Mutating a nanobody against an EthD domain-containing protein

The target is an EthD domain-containing protein from Xylariales.

Target sequence: MAAKNILKVEAFHYKLDSVSDEAFEKYVHQVLTPKWVALVKRHNVLRYTSTITPSTFSKEFGPVLEQTRPGWQMNEAHLTITYYVRNIDEMKAIVADPEYESRGRDTEVGWIDTSKGQVKIGWETTYLEDGKVINTVVDE

Starting nanobody, numbered sequentially along the chain: EVQLVESGGGLVQPGRSLTLSCAASGFTISTFELGWYRQAPGKQRELVAAILAEDLIYADSVKGRFTISRDNAKNSIYLQMNSLRPEDTALYYCAAFGDGYDDAYWGQGTQVTVSS

Predicted complex (target, then binder):
């Protein structure tokens, strides 16, 4: 009995240079998320998370990556917002919400570089969860 | 009607000081996240200083030179700008972010020009 695939939507955001890593983290938790989550909840999103990437991880892992996989790049987005939904129409409904601007984009002014960003969309299947192999077999 | 009105901008020489004021009306600032932002020509509006749940946040370029404060009794927000530099030249905006539900409120801006 395999777990059903879930559609994962990742929106990658970049902070403005004027904003420190510490200030950005406070903004995400104290300003952005409280205003955005009400809209996300209204649209029955299955799971909504933020990944905050401080600049220090490129310093820590970048040399390892260059040595082991020359030419590969660390993704430099400072914030990744991840939505787990059933289909793309659920994401379209979020964007069409009348409060999209006031709860989303308006809160970003001064903190996020609105000239940058990427979106990635794909089906996620889990193969290992809580130490258990699922949806596949182990080739010992 | 919700309004934020900035004042105190002007032309000053490098090294001088200015105090910006922002008077709020139509709401009480005491529960809002508050901030000063600036926009130079051709650039995005950027954070200068903010009060987030009693934390004082400053852009790196102004840390140690600028001070944000508020006076709840006067329903006003202030930005003390010391040791001004030509790169501080911008249109300065006051902003208030409502507690979880409301739109961001912005003032019209006050021009600060630092030039010899």
């Amino acid at each position: 009995m395999a777990a059903k695939n879930i559609l994962k939507v990742e929106a990658f955001h970049y902070k403005l240079d004027s904003v420190s890593d510490e200030a950005f983290e406070k903004y995400v938790h104290q300003v952005l998320t409280p205003k955005w989550v009400a809209l996300v909840k209204r649209h029955n999103v299955l799971r909504y998370t933020s990944t905050i990437t401080p600049s220090t991880f490129s310093k820590e892992f970048g040399p390892v990556l260059e040595q082991t996989r020359p030419g590969w790049q660390m993704n430099e987005a400072h914030l990744t917002i991840t939505y787990y939904v059933r289909n793309i129409d659920e994401m379209k409904a979020i964007v069409a919400d009348p409060e999209y601007e006031s709860r989303g984009r308006d809160t970003e002014v001064g903190w996020i570089d609105t000239s940058k960003g990427q979106v990635k969309i794909g089906w996620e299947t889990t193969y290992l969860e809580d130490g258990k192999v699922i949806n596949t077999v182990v080739d010992e | 009607e919700v309004q934020l009105v900035e004042s105190g901008g002007g032309l000053v020489q490098p090294g001088r000081s200015l105090t910006l004021s922002c008077a709020a009306s139509g709401f009480t600032i005491s529960t809002f996240e508050l901030g000063w932002y600036r926009q130079a020509p051709g650039k995005q509006r950027e954070l200068v200083a903010a009060i987030l749940a009693e934390d004082l946040i400053y852009a790196d370029s102004v840390k140690g030179r600028f001070t944000i404060s508020r006076d709840n009794a006067k329903n006003s927000i202030y930005l003390q700008m010391n040791s001004l530099r030509p790169e501080d030249t911008a249109l300065y905006y006051c902003a208030a972010f409502g507690d979880g539900y409301d739109d961001a409120y912005w003032g019209q801006g006050t021009q600060v020009t630092v030039s010899s």

Every structure and binding outcome here is computed, and none comes from measurement.

Trial 1 makes the mutation Y101Q in the binder's CDR3, where the tyrosine only grazes target R103. Predicted binding is essentially unchanged. The glutamine hydrogen-bonds to target E99 and rests against target E99 and R103, but these added contacts bring no clear benefit. The starting design remains the running best.

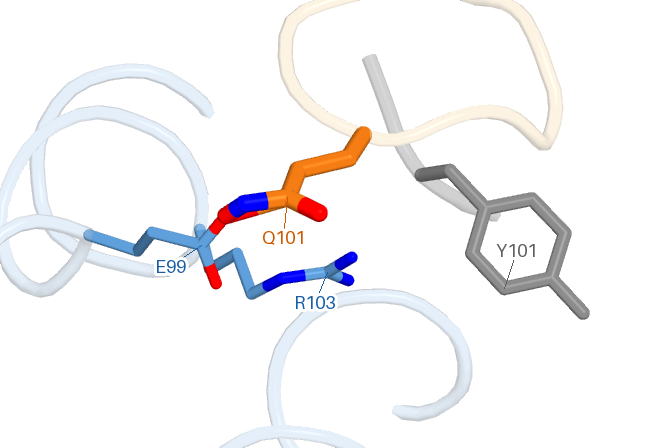
Y101Q beside target E99 and R103, with the old side chain in gray, the new one in orange and target residues in blue. The close-ups each come from a single predicted structure, whose polar contacts are dashed; the description keeps to bonds found in a majority of the models.

Trial 2 pairs I57W and A59Y in CDR2. Binder I57 lies against target A23 and K26, and binder A59 against target S18. The variant is predicted to bind far worse. The model cannot place it reliably, so its contacts are unknown. One or both aromatic rings may be too large for the available space.

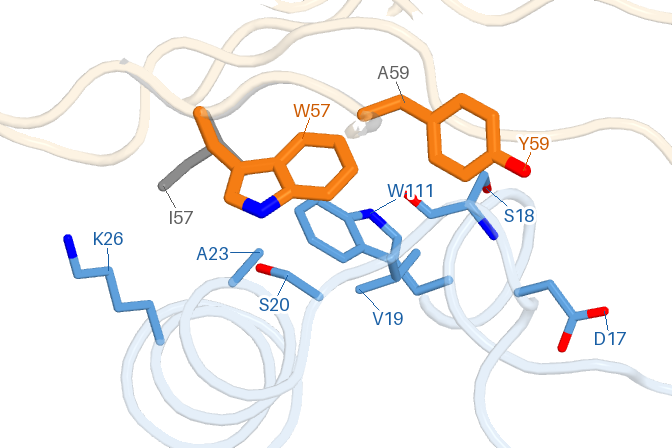
I57W and A59Y laid onto the earlier design's pose, near target S18, A23, K26 and W111.

Trial 3 combines L52G in CDR2 with G98P in CDR3. The leucine touches target K26, V31 and W111, while the glycine's backbone hydrogen-bonds to target K35. Computed binding goes down sharply, and no dependable pose emerges. Glycine removes a hydrophobic side chain and proline restricts the backbone, so either mutation could be responsible.

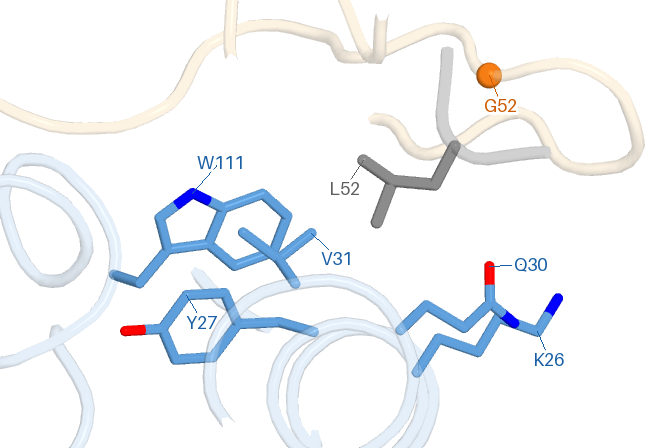
L52G laid onto the earlier design's pose, among target K26, Y27, Q30, V31 and W111.

Trial 4 introduces E33Y in CDR1 and Y101A in CDR3. Binder E33 only brushes target Q30 and V31, much as binder Y101 does target R103. Predicted binding is stronger, and both mutations enter the running best. The new tyrosine lies against target Q30 and V31 and hydrogen-bonds to the backbone of Q30. The alanine touches target E99 and R103, and its backbone hydrogen-bonds to target S102. Nearby, binder L52 trades target W111 for Q30, and binder A53 gains a backbone hydrogen bond to that same glutamine. The ring may fill unused space while the alanine lets CDR3 settle closer, but their effects cannot be separated.

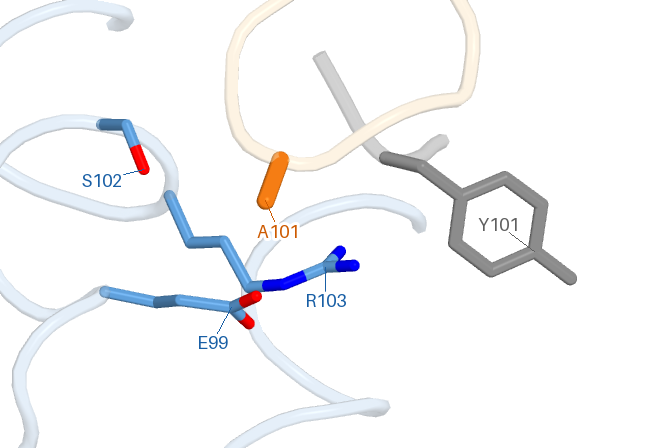
Y101A near target E99, S102 and R103, with the old binder laid onto the new pose.

Trial 5 makes D99S in CDR3, where the aspartate has only glancing contact with target K35 and R103. The mutation is predicted to be harmless but offers no gain, and it is not kept. Serine is just as loosely engaged, suggesting that the negative charge contributes little despite its positive neighbours.

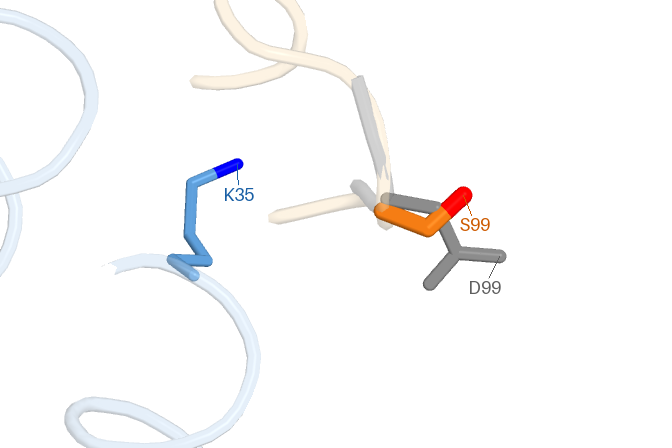
D99S beside target K35.

Trial 6 joins Y33T to A59L. Binder Y33 covers target Q30 and V31 and bonds to the Q30 backbone, while binder A59 now scarcely reaches target S18. By the model, this variant is much less likely to bind, and its placement is uncertain. Threonine is probably too short to replace the tyrosine's contacts, although the larger leucine could also interfere.

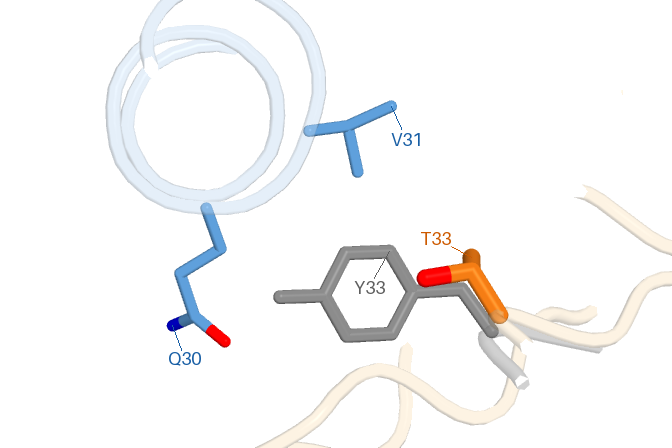
Y33T beside target Q30 and V31.

Trial 7 replaces acidic residues in CDR2 and CDR3 with E54Q and D103R. Binder E54 makes marginal contact with target Q30, and binder D103 with target K35. Computed binding goes up, and both mutations are carried forward. The glutamine still only skims target Q30, whereas the new arginine meets target S102 and forms a salt bridge with target D106. That charge pairing is a plausible source of the gain, though neither mutation is tested alone.

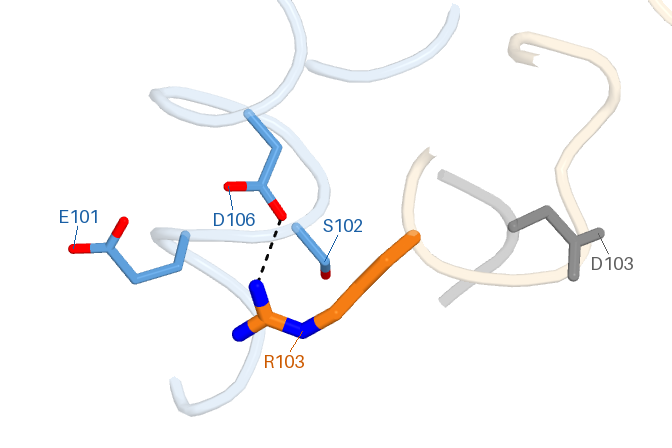
D103R near target E101, S102 and D106.

Trial 8 makes D55W in CDR2. The aspartate sits against target K26, forms a salt bridge with it and hydrogen-bonds to target Q30. Predicted binding is much weaker, with no trustworthy pose to inspect. Tryptophan cannot form the salt bridge and needs much more room, so lost charge and added bulk may both matter.

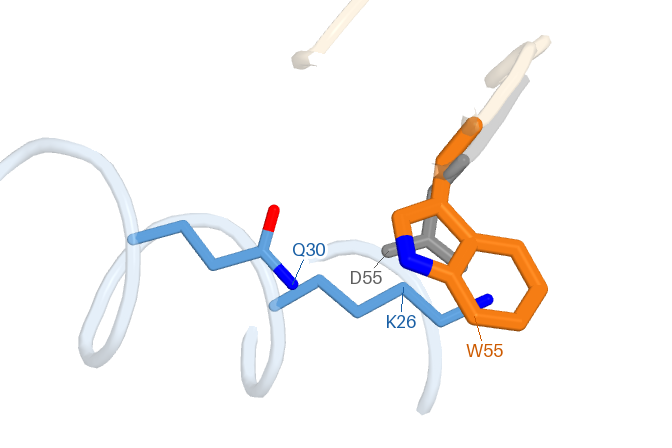
D55W beside target K26 and Q30.

Trial 9 combines D55A with the reversal R103D. In the running best, binder D55 pairs with target K26 and bonds to Q30, while binder R103 touches target S102 and pairs with D106. Together the mutations are predicted to be very harmful, and the model finds no convincing complex. Removing the salt bridges from both loops is a likely cause, and the restored aspartate may also repel target D106.

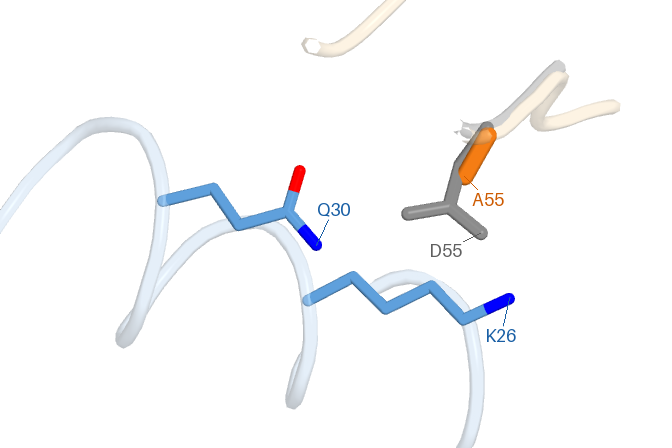
D55A beside target K26 and Q30.

Trial 10 couples D55A with F97M in CDR3. The aspartate engages target K26 and Q30, and the phenylalanine leans on target V31. This variant is predicted to bind worse. The alanine still touches target K26 but has neither the salt bridge nor the hydrogen bond, and the methionine contacts target K35 and T107 instead of V31. The missing polar interactions could explain the decline, with the methionine's share unresolved.

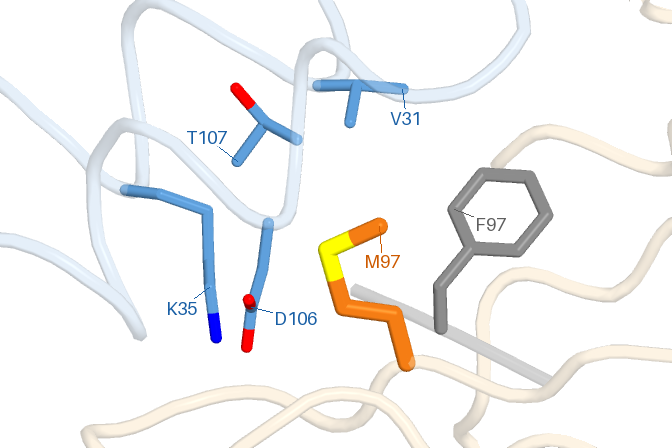
F97M among target V31, K35, D106 and T107.

Trial 11 makes A50W in CDR2, where the alanine's methyl group meets target W111. Computed binding goes down steeply. The new tryptophan also touches target W111, but binder Y33 no longer rests on target Q30, and binder D55 loses its hydrogen bond to that residue. The large ring seems to fit only by disturbing neighbouring contacts.

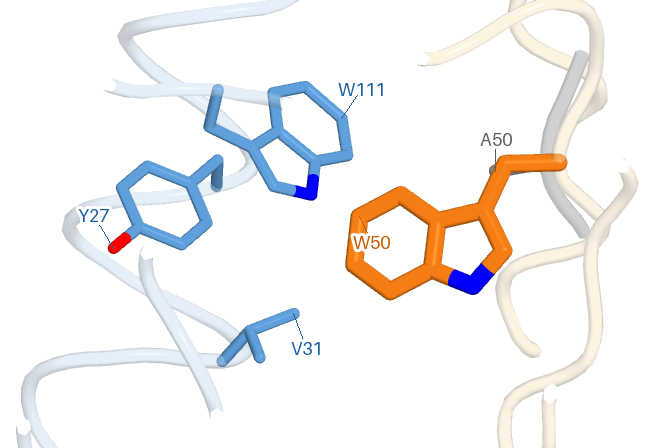
A50W near target Y27, V31 and W111.

Trial 12 tries A50I, again replacing the alanine beside target W111. Predicted binding is weaker, though the loss is smaller than with tryptophan. Isoleucine keeps the contact, while binder Q44 now touches target L16 and binder E46 hydrogen-bonds to target S18. However, binder Y33 loses its packing against target Q30, as does binder L52 against target K26. Both substitutions at position 50 suggest a tight space where added bulk shifts the interface.

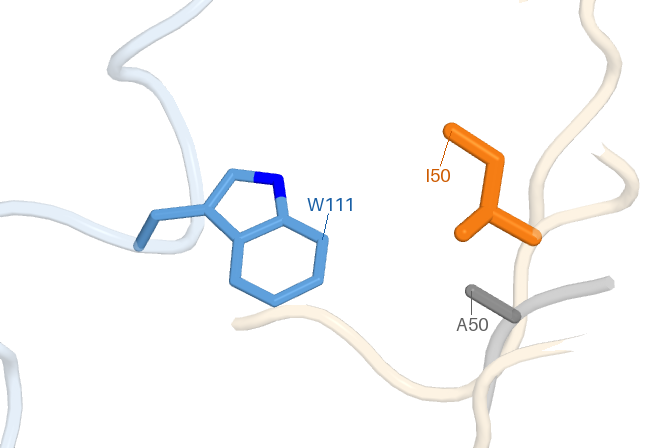
A50I beside target W111.

Trial 13 puts D55A together with G100S in CDR3. Binder D55 has its salt bridge to target K26 and hydrogen bond to Q30, and binder G100 lightly touches target K35 and R103. The model rates the variant far less likely to bind and gives it no reliable position. Loss of the aspartate is again a likely factor, and serine may also disfavor a loop shape that glycine allows.

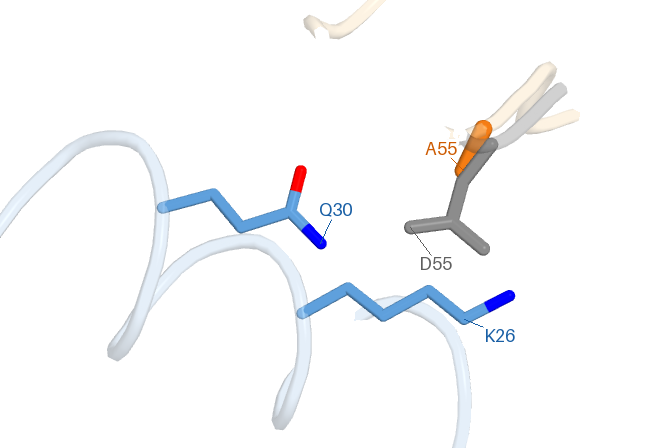
D55A with target K26 and Q30.

Trial 14 makes D55R and F97L, replacing the aspartate that engages target K26 and Q30 and the ring that lies on target V31. Predicted binding is far weaker, and the new contacts cannot be assigned. Arginine would put a positive charge beside target K26, which probably turns attraction into repulsion. The leucine may add to the loss.

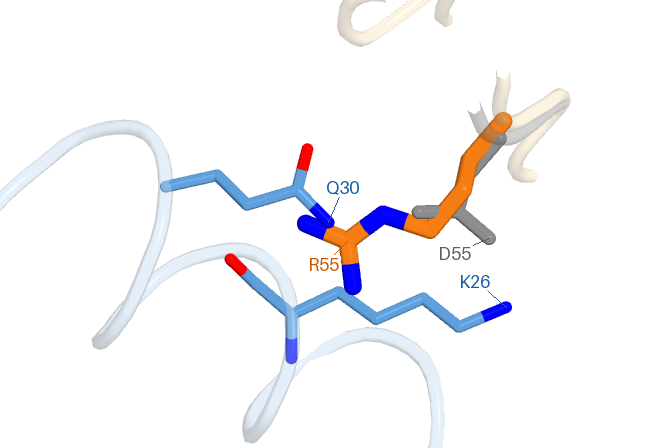
D55R laid onto the earlier design's pose, beside target K26 and Q30.

Trial 15 makes A104N at a CDR3 position with no consistent target contact. The mutation is predicted to be helpful and joins the running best. The asparagine hydrogen-bonds to target K35 and to the backbone of target S102, and binder A101 gains contact with target R103. The longer, polar side chain appears to reach partners that a methyl group cannot use.

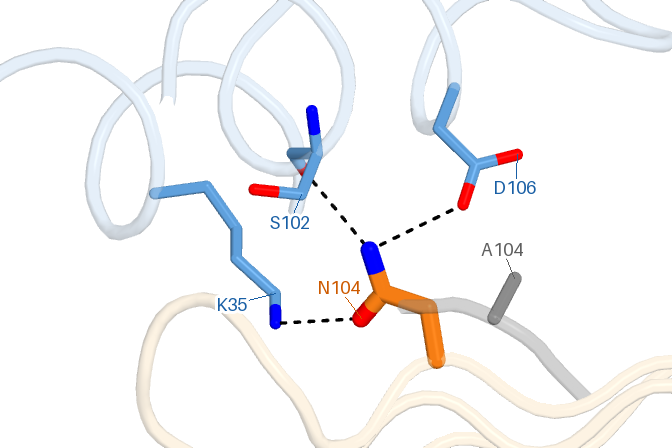
A104N near target K35, S102 and D106.

Trial 16 introduces G98S and A101S in CDR3. The glycine's backbone bonds to target K35, while the alanine touches target E99 and R103 and bonds through its backbone to target S102. Computed binding stays about level, so the running best is retained. Both serines hydrogen-bond to target K35, and the backbone bond from binder G100 moves from target K35 to target R103. Binder position 101 gives up its former contacts, and binder D102 comes against the like-charged target E99. The gains and losses seem to cancel.

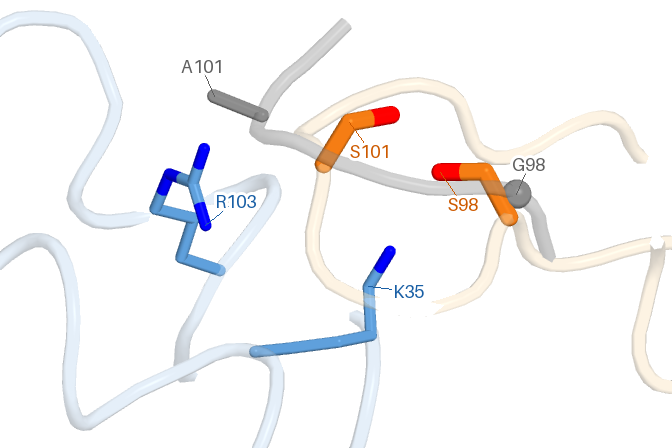
G98S and A101S near target K35 and R103, with the old binder laid onto the new pose.

The overall best design is that of trial 15. It carries E33Y, E54Q, Y101A, D103R and A104N, and is predicted to bind far better than the start.

Final sequence: EVQLVESGGGLVQPGRSLTLSCAASGFTISTFYLGWYRQAPGKQRELVAAILAQDLIYADSVKGRFTISRDNAKNSIYLQMNSLRPEDTALYYCAAFGDGADRNYWGQGTQVTVSS

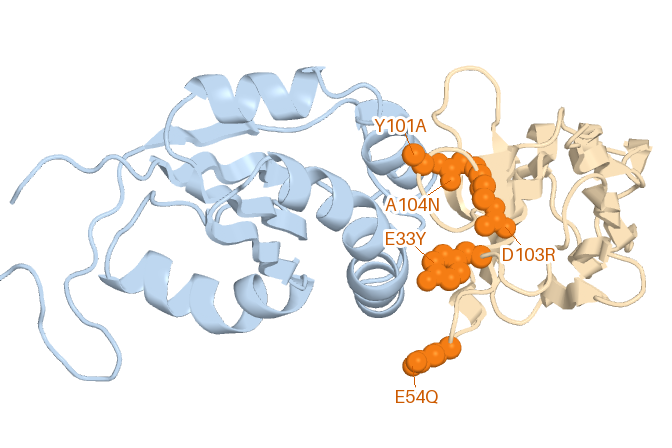
The whole final complex, with the target in pale blue, the binder in pale orange and side chains that differ from the start as orange spheres.

The predictions favor a binder that covers both the target's loop around W111 and the nearby helices. Binder framework residues Y37, R45, L47 and W106 lie against target V109, G110 and W111, and binder Q44 hydrogen-bonds to target D113 and T114, although no trial varies these positions. Beside them, alanine is favored over larger residues at binder position 50. Along the helical surface from target A23 to V31, the best designs have tyrosine at binder position 33, aliphatic side chains at 52 and 57, and aspartate at 55 to pair with target K26.

In CDR3, the predictions favor asparagine at 104 to reach target K35 and S102, and accept small residues at 98 and 101. Arginine at binder position 103 is favored together with glutamine at 54, though its salt bridge is not among the final design's predicted contacts. The clearest things to avoid are bulk at binder position 50 and replacement of binder D55. Larger residues at 57 and 59, smaller ones at 33 and 52, proline at 98, serine at 100 and replacement of binder F97 also call for caution, but the evidence against them comes only from paired mutations.